Student: What surface does this minibinder cover on its target, a DUF1798 family protein from Bacillaceae?

The target sequence is MEKHKLKELTEQLYKYNNEAHETFLNHRETGEKGDFFLEVKPFADQIKIICDEWEPLAVKWALQEKPKNLHPMQICNTAENIQMVSIRAFFPESSLKRFISHIQSIDFILRRMLEELDRE

The 73-residue starting binder is SVPELAALIPRLRRQISSKTGHYADLLRLFLDEAEEIVEAAEDDDDDDDDEEEEIAAAEFELEQLASYFLQPQ

The predicted pose of the binder on its target:
Amino acid sequence: MEKHKLKELTEQLYKYNNEAHETFLNHRETGEKGDFFLEVKPFADQIKIICDEWEPLAVKWALQEKPKNLHPMQICNTAENIQMVSIRAFFPESSLKRFISHIQSIDFILRRMLEELDRE
Amino acid sequence: SVPELAALIPRLRRQISSKTGHYADLLRLFLDEAEEIVEAAEDDDDDDDDEEEEIAAAEFELEQLASYFLQPQ
């Protein structure tokens, strides 16, 4: 049903957030930018596809189920943040502090959602 | 620098004002974030190295994104 689909999409975003984190650390280590058309765009486009389906389902779920301390605004912010992070991950010149802060914020929201979705 | 980033933001906003699509929308998100960074720097008298790093990173990101996503012609 819709809740099962929401869980699958949330798990995919959780996986991609972890991939973005590893990608950034690797590029920081080498000092080399990712190739925009071969690496950045395919990664960012995939995340946009998932977010376009995920966000309306997640907002609807939050409004209907009203999970404690998990609001539609946080969900909307998470969709924006992960799409921005999907670009930053490939540029070693990006702010480490800001990137890690966004990775952690996204991780927190997605973990909270998965916990709530598993409570059935 | 703060003056350079502050001047870059309205220039890029003008260049994307008529553009649509995912990457134009992404550039707008990065511009919104850069604007917040400038506002924090202008409202805060604290002149530290972390602030300068954030300004330089934001300038770099905007220039990279504009070069890939936005073409003036």

Tutor: Its second and third helices cover a mostly helical surface and adjoining loops, with both hydrophobic and charged side chains. Every structure and binding outcome here comes from computation rather than experiment.

Student: With the starting design as the current lead, does binding get better or worse with F30L/A57L?

Tutor: Far worse, the prediction says. Binder Phe30 rests against target Met84, Ile87 and Arg88, whereas leucine reaches only Met84. Binder position 57 trades target Ser94 and Ser95 for Glu93. Losing the ring plausibly leaves a gap, though either substitution could contribute.

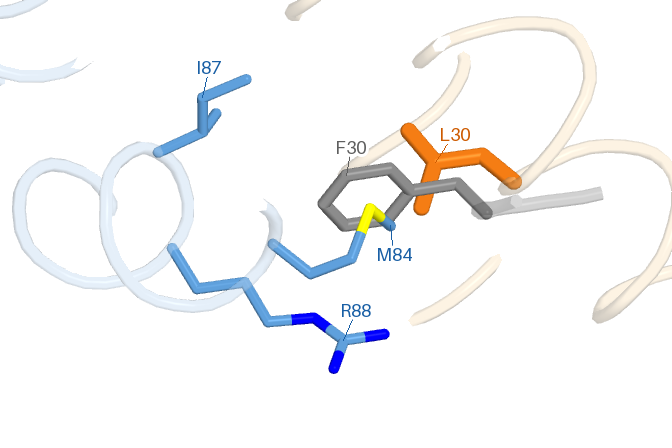
F30L beside target Met84, Ile87 and Arg88, with the old side chain gray, the new one orange and target residues blue. The close-ups each come from a single predicted structure, whose polar contacts are dashed; the discussion ignores those that don't recur across predictions.

Student: Does E61D make the binder stickier?

Tutor: No, it is predicted to be about equally sticky. The shorter acid keeps the salt bridge to target Arg88 and the hydrogen bond to Ser94, though it stops packing against Arg88. The current lead stays.

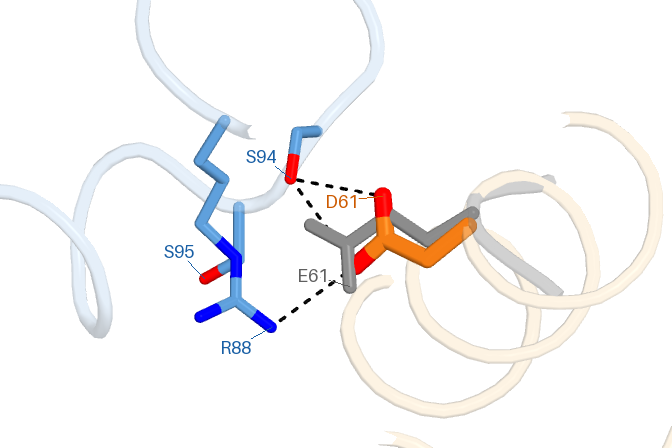
E61D with target Arg88, Ser94 and Ser95.

Student: Would L29Y/F30V be worth keeping?

Tutor: No, predicted binding declines sharply. Binder Tyr29 still touches target Glu80 and Met84 and adds a hydrogen bond to Asn81, but binder Val30 loses target Ile87 and Arg88. A smaller residue at 30 is again the suspect, although it is not changed alone.

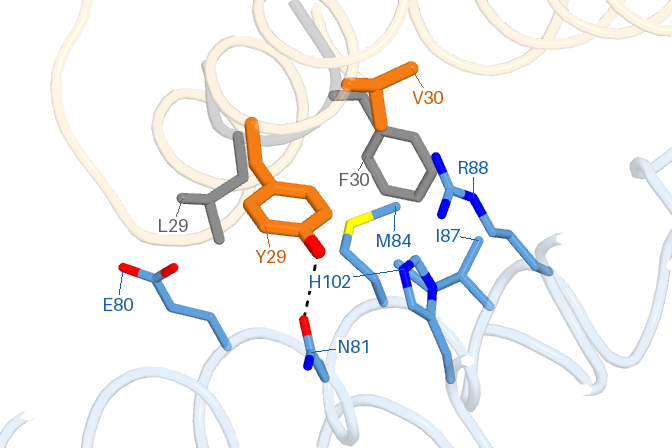
L29Y/F30V with target Glu80, Asn81, Met84, Ile87 and Arg88.

Student: Does E33W/E54H bind less well than the current lead?

Tutor: Yes, far less well in the model. Binder Glu33 forms salt bridges with target Arg88 and Arg98, while binder Glu54 pairs with Arg98 and hydrogen-bonds to target Ser95. The replacements offer only packing, which probably leaves those arginines short of countercharge.

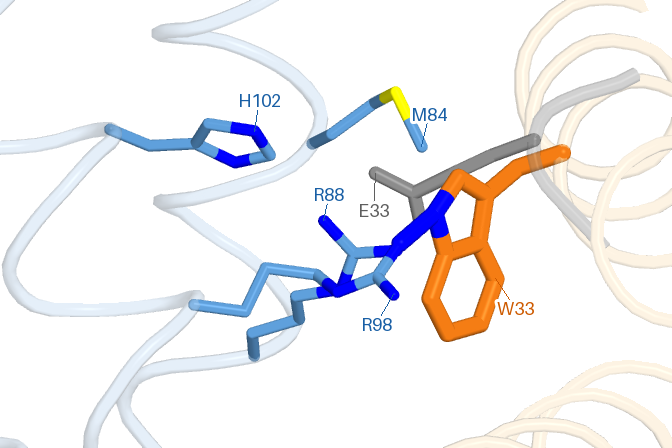
E33W with target Met84, Arg88, Arg98 and His102.

Student: Should Y68H go forward for affinity maturation?

Tutor: It is optional, as computed binding seems unaffected. Histidine lies against target Phe36 as tyrosine does, so the smaller ring appears adequate here. The current lead keeps tyrosine.

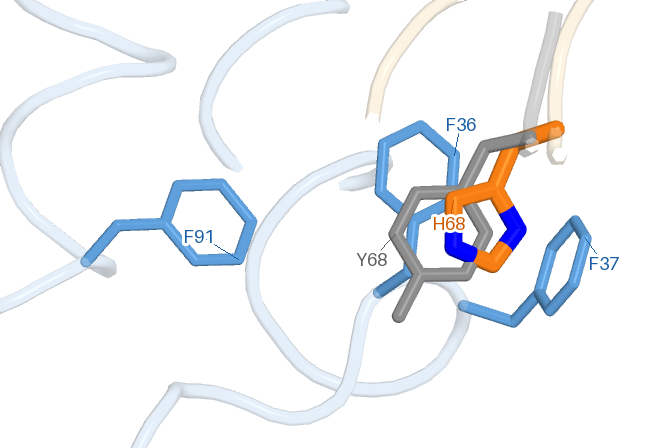
Y68H with target Phe36, Phe37 and Phe91.

Student: Does Y23Q/Y68E damage the interface?

Tutor: Yes, binding is expected to suffer. Binder Tyr23 packs against target Lys41 and Asp45 and hydrogen-bonds to the latter, while glutamine only grazes Lys41. Binder Glu68 still meets target Phe36. The lost contacts point toward position 23, but a charge beside that aromatic ring may also cost something.

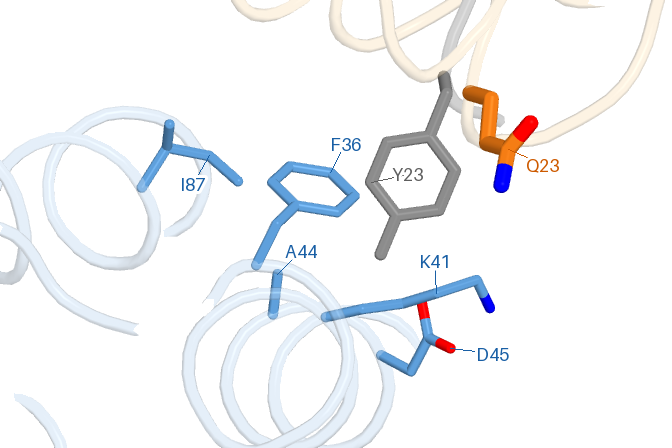
Y23Q with target Phe36, Lys41, Ala44, Asp45 and Ile87.

Student: Is binding better or worse with Y68V?

Tutor: Most likely neither, by the prediction. Valine also reaches target Phe36, suggesting that this contact does not require a ring. The substitution is not adopted.

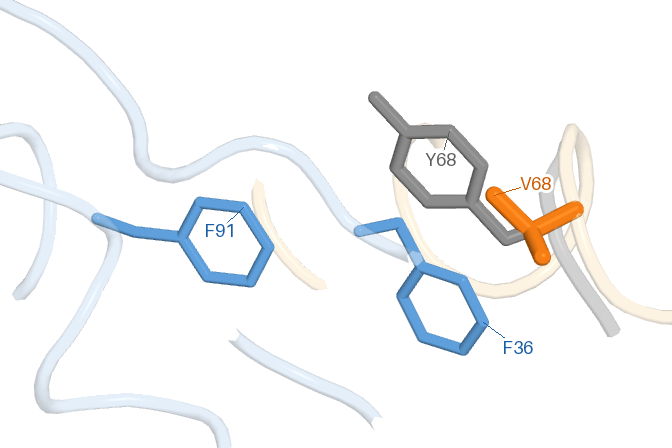
Y68V with target Phe36 and Phe91.

Student: Is the F69M design stickier?

Tutor: No, its modelled grip is about the same. Binder Phe69 touches target Phe36, and methionine finds no lasting partner, so that contact seems dispensable here. The starting design remains the current lead.

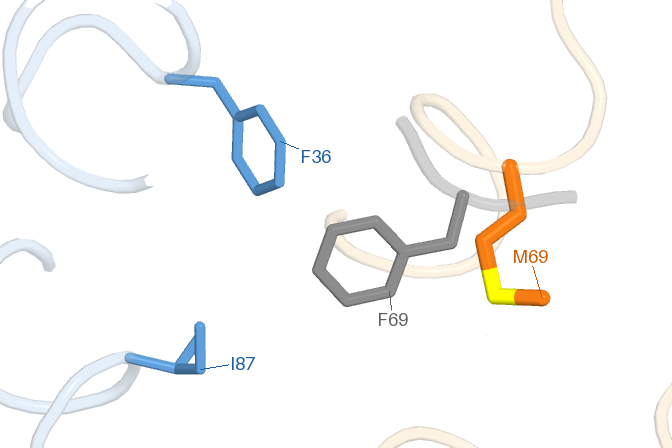
F69M with target Phe36 and Ile87.

Student: If I37T/Q64E were adopted, would it be worth keeping?

Tutor: Yes, predicted binding improves, and this becomes the current lead. Binder Thr37 hydrogen-bonds to target Arg98, where isoleucine only packs. Binder Gln64 just brushes target Lys33 and Phe91, but glutamate settles against both and forms a salt bridge with the lysine. Binder Leu65 also gains target Ile87. Both substitutions give a basic residue a suitable partner, so either or both may be responsible.

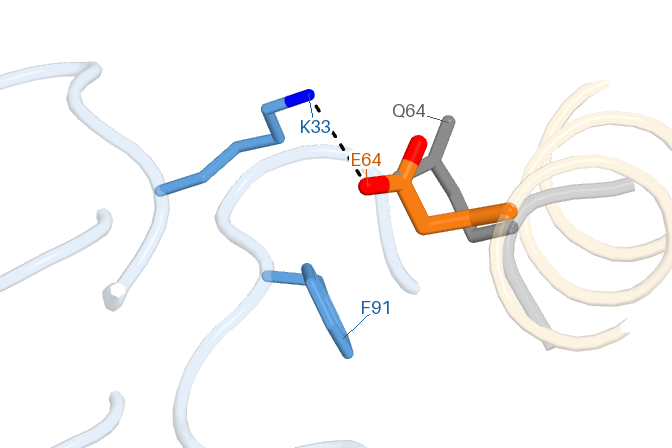
Q64E with target Lys33 and Phe91.

Student: Does I16V bind less well than this new lead?

Tutor: No, it is predicted to bind just as well. Position 16 is in the binder's first helix, where neither side chain keeps contact with the target. Isoleucine stays.

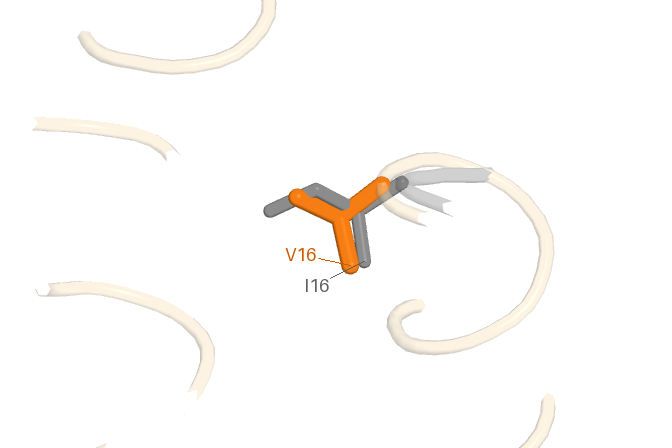
I16V, with no target residue near enough to draw.

Student: Should A57Q be taken forward?

Tutor: It is optional, with little change in computed binding, and is left out. Binder Ala57 touches target Ser94 and Ser95, and glutamine keeps only Ser95. Elsewhere, gains such as binder Leu65 meeting target Phe91 may offset losses such as binder Glu33's salt bridge to target Arg98.

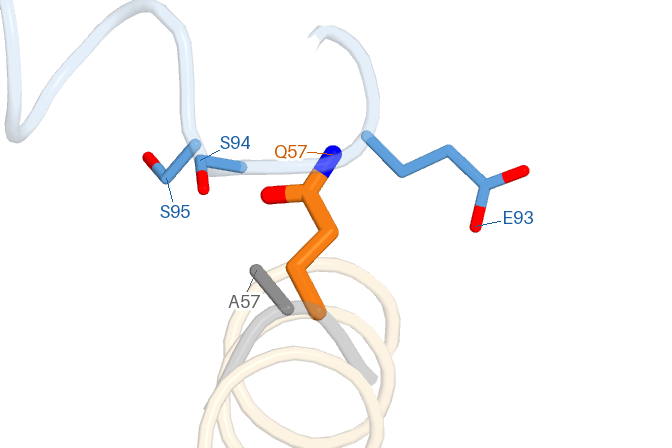
A57Q with target Glu93, Ser94 and Ser95.

Student: Does D50H harm the interface?

Tutor: No, binding is expected to hold. Binder Asp50 forms a salt bridge with target Lys97, while histidine has no persistent contact. That pair apparently adds little, as is common for salt bridges exposed to water. The current lead is unchanged.

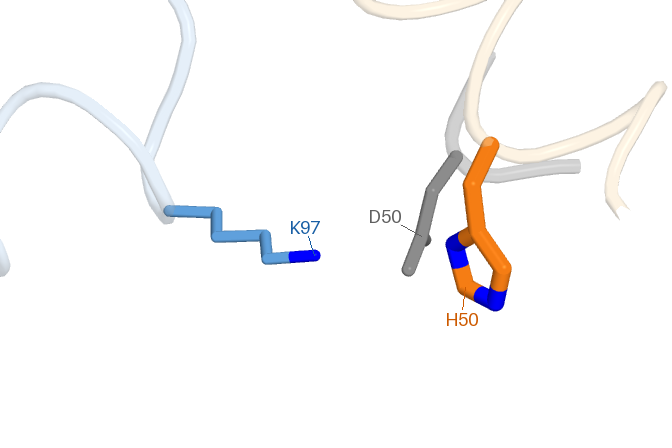
D50H with target Lys97.

Student: Does binding get worse or better with Y23Q/Y68M?

Tutor: Worse, according to the model. Binder Gln23 loses the hydrogen bond to target Asp45 and only skims Phe36 and Lys41. In the current lead, binder Tyr68 touches target Phe36 and Phe37, and methionine swaps Phe37 for Phe91. Both designs containing Y23Q decline, which implicates it without isolating it.

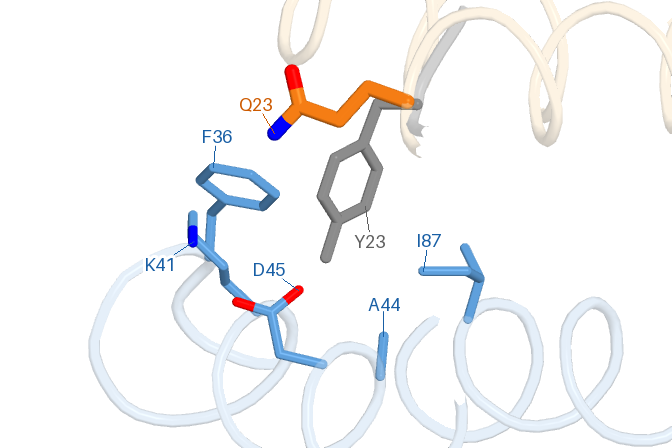
Y23Q beside target Phe36, Lys41, Ala44, Asp45 and Ile87.

Student: Does P10E make the binder stickier?

Tutor: Yes, it is predicted to be stickier, and it joins the current lead. Neither residue at this first-helix position holds on to the target, so direct contacts don't explain the gain. Replacing proline may steady the helix and shift the fit. Binder Glu33, Leu65 and Phe69 gain contacts with target His102, Phe91 and Ile87 respectively, while a few others disappear, including binder Glu54's salt bridge to target Arg98.

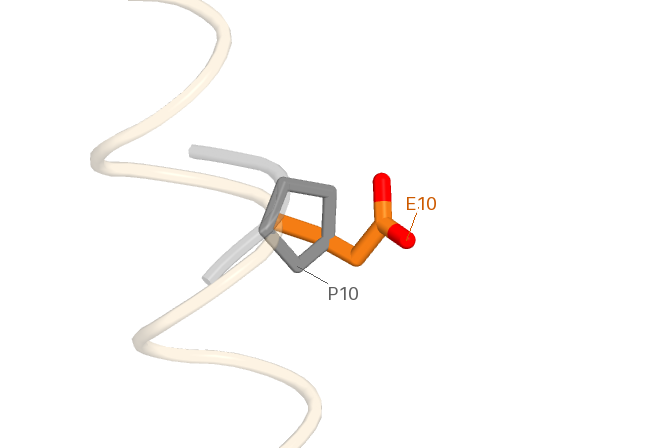
P10E, with no target residue close enough to show.

Student: Would L26I/F30Y be worth adopting?

Tutor: No, modelled binding declines. Binder Ile26 keeps target Ile87 but loses Gln83. Binder Tyr30 hydrogen-bonds to the backbone of target Met84 and Arg88, yet gives up Ile87, and binder Leu65 loses its packing too. Accommodating the hydroxyl may disturb the hydrophobic fit, though L26I could share the blame.

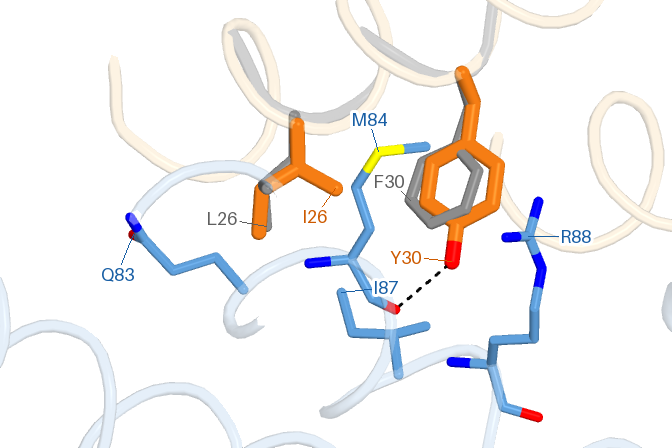
L26I/F30Y with target Gln83, Met84, Ile87 and Arg88.

Student: Does E61D, made on the current lead, bind less well?

Tutor: Yes, this time it is predicted to bind less well. Binder Asp61 retains the links to target Arg88 and Ser94, so its own contacts don't explain the drop. Binder Glu33 loses target His102, however, and binder Leu65 loses target Phe91. Perhaps the shorter acid pulls the binder away from contacts that the starting design lacks anyway.

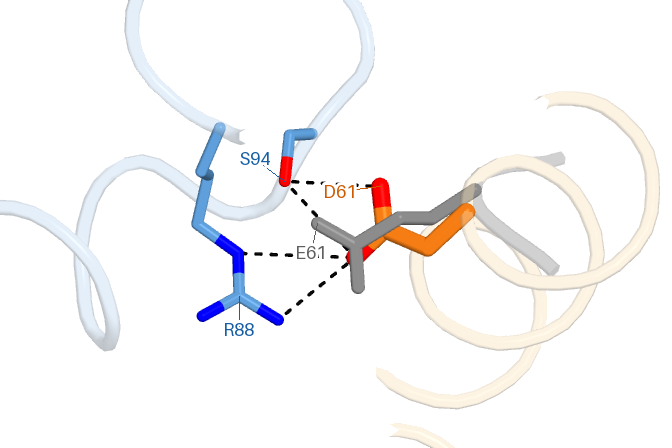
E61D with target Arg88 and Ser94.

Student: Should E33L go into affinity maturation?

Tutor: No, it seems to undermine predicted binding severely. Leucine keeps the packing against target Met84 but loses the salt bridges to Arg88 and Arg98 and the hydrogen bond to His102. As a lone substitution, it argues that hydrophobic contact cannot replace the carboxylate here.

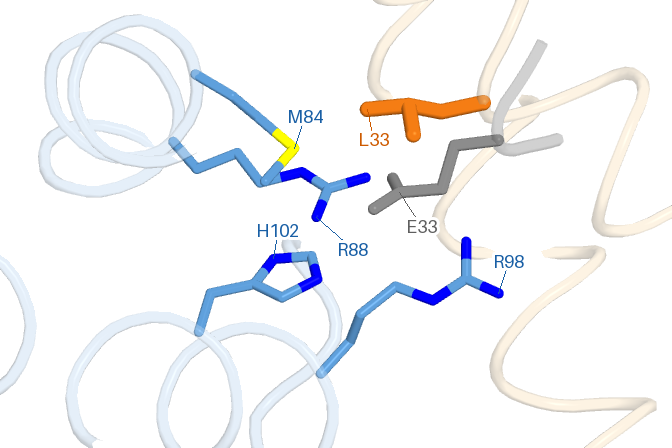
E33L with target Met84, Arg88, Arg98 and His102.

Student: Does Y68F damage the interface?

Tutor: Yes, computed binding suffers. Without the hydroxyl, the ring keeps target Phe36 but loses Phe37, and binder Glu64 and Leu65 lose target Phe91 and Ile87 respectively. Histidine and valine are tolerated in the starting design, where tyrosine touches only Phe36, so tyrosine may matter more once it reaches both rings.

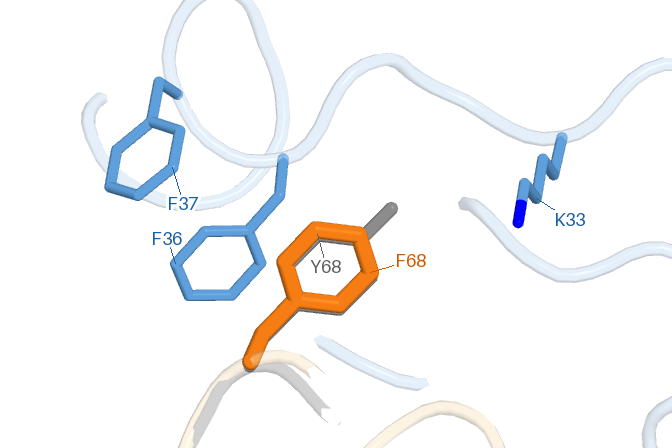
Y68F with target Lys33, Phe36 and Phe37.

Student: Which design is best overall?

Tutor: The one carrying P10E/I37T/Q64E, which has a confidently modelled interface and is predicted to bind far better than the start.

Its sequence is SVPELAALIERLRRQISSKTGHYADLLRLFLDEAEETVEAAEDDDDDDDDEEEEIAAAEFELEELASYFLQPQ

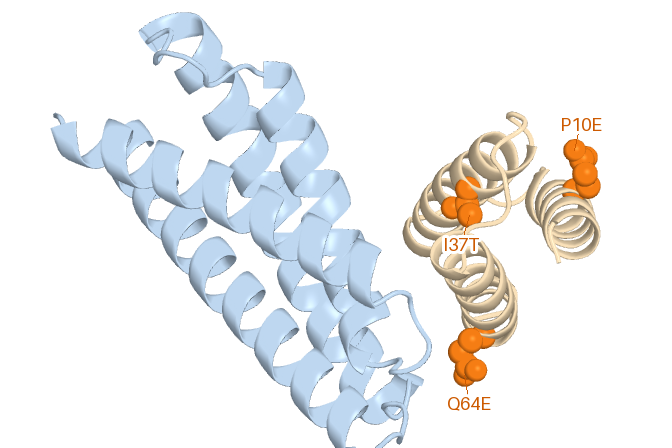
The whole final complex, with the target pale blue, the binder pale orange and side chains that differ from the start as orange spheres.

Student: What does this target want from a binder?

Tutor: The predictions favor a hydrophobic center with acids placed against the surrounding basic residues. On the binder's second helix, Phe30, flanked by Leu26 and Leu29, covers target Met84 and Ile87, and binder Tyr23 reaches target Lys41 and Asp45. The case for Phe30 and Tyr23 rests on paired substitutions. The clearest single requirement is binder Glu33, facing target Arg88 and Arg98.

Around that center, they favor binder Glu61 at full length against target Arg88, and binder Thr37 and Glu64, taken together, against target Arg98 and Lys33. Binder Tyr68 suits target Phe36 and Phe37 in the final design, and glutamate is preferred to proline at binder position 10, away from the interface. Binder positions 16, 50, 57 and 69 each tolerate the one replacement tried.

The predictions argue against shrinking the binder's aromatics at 23 and 30, adding a hydroxyl at 30 alongside L26I, or removing the charge at 33. They also caution that a substitution that looks harmless in one design, such as E61D, can cost predicted binding in another.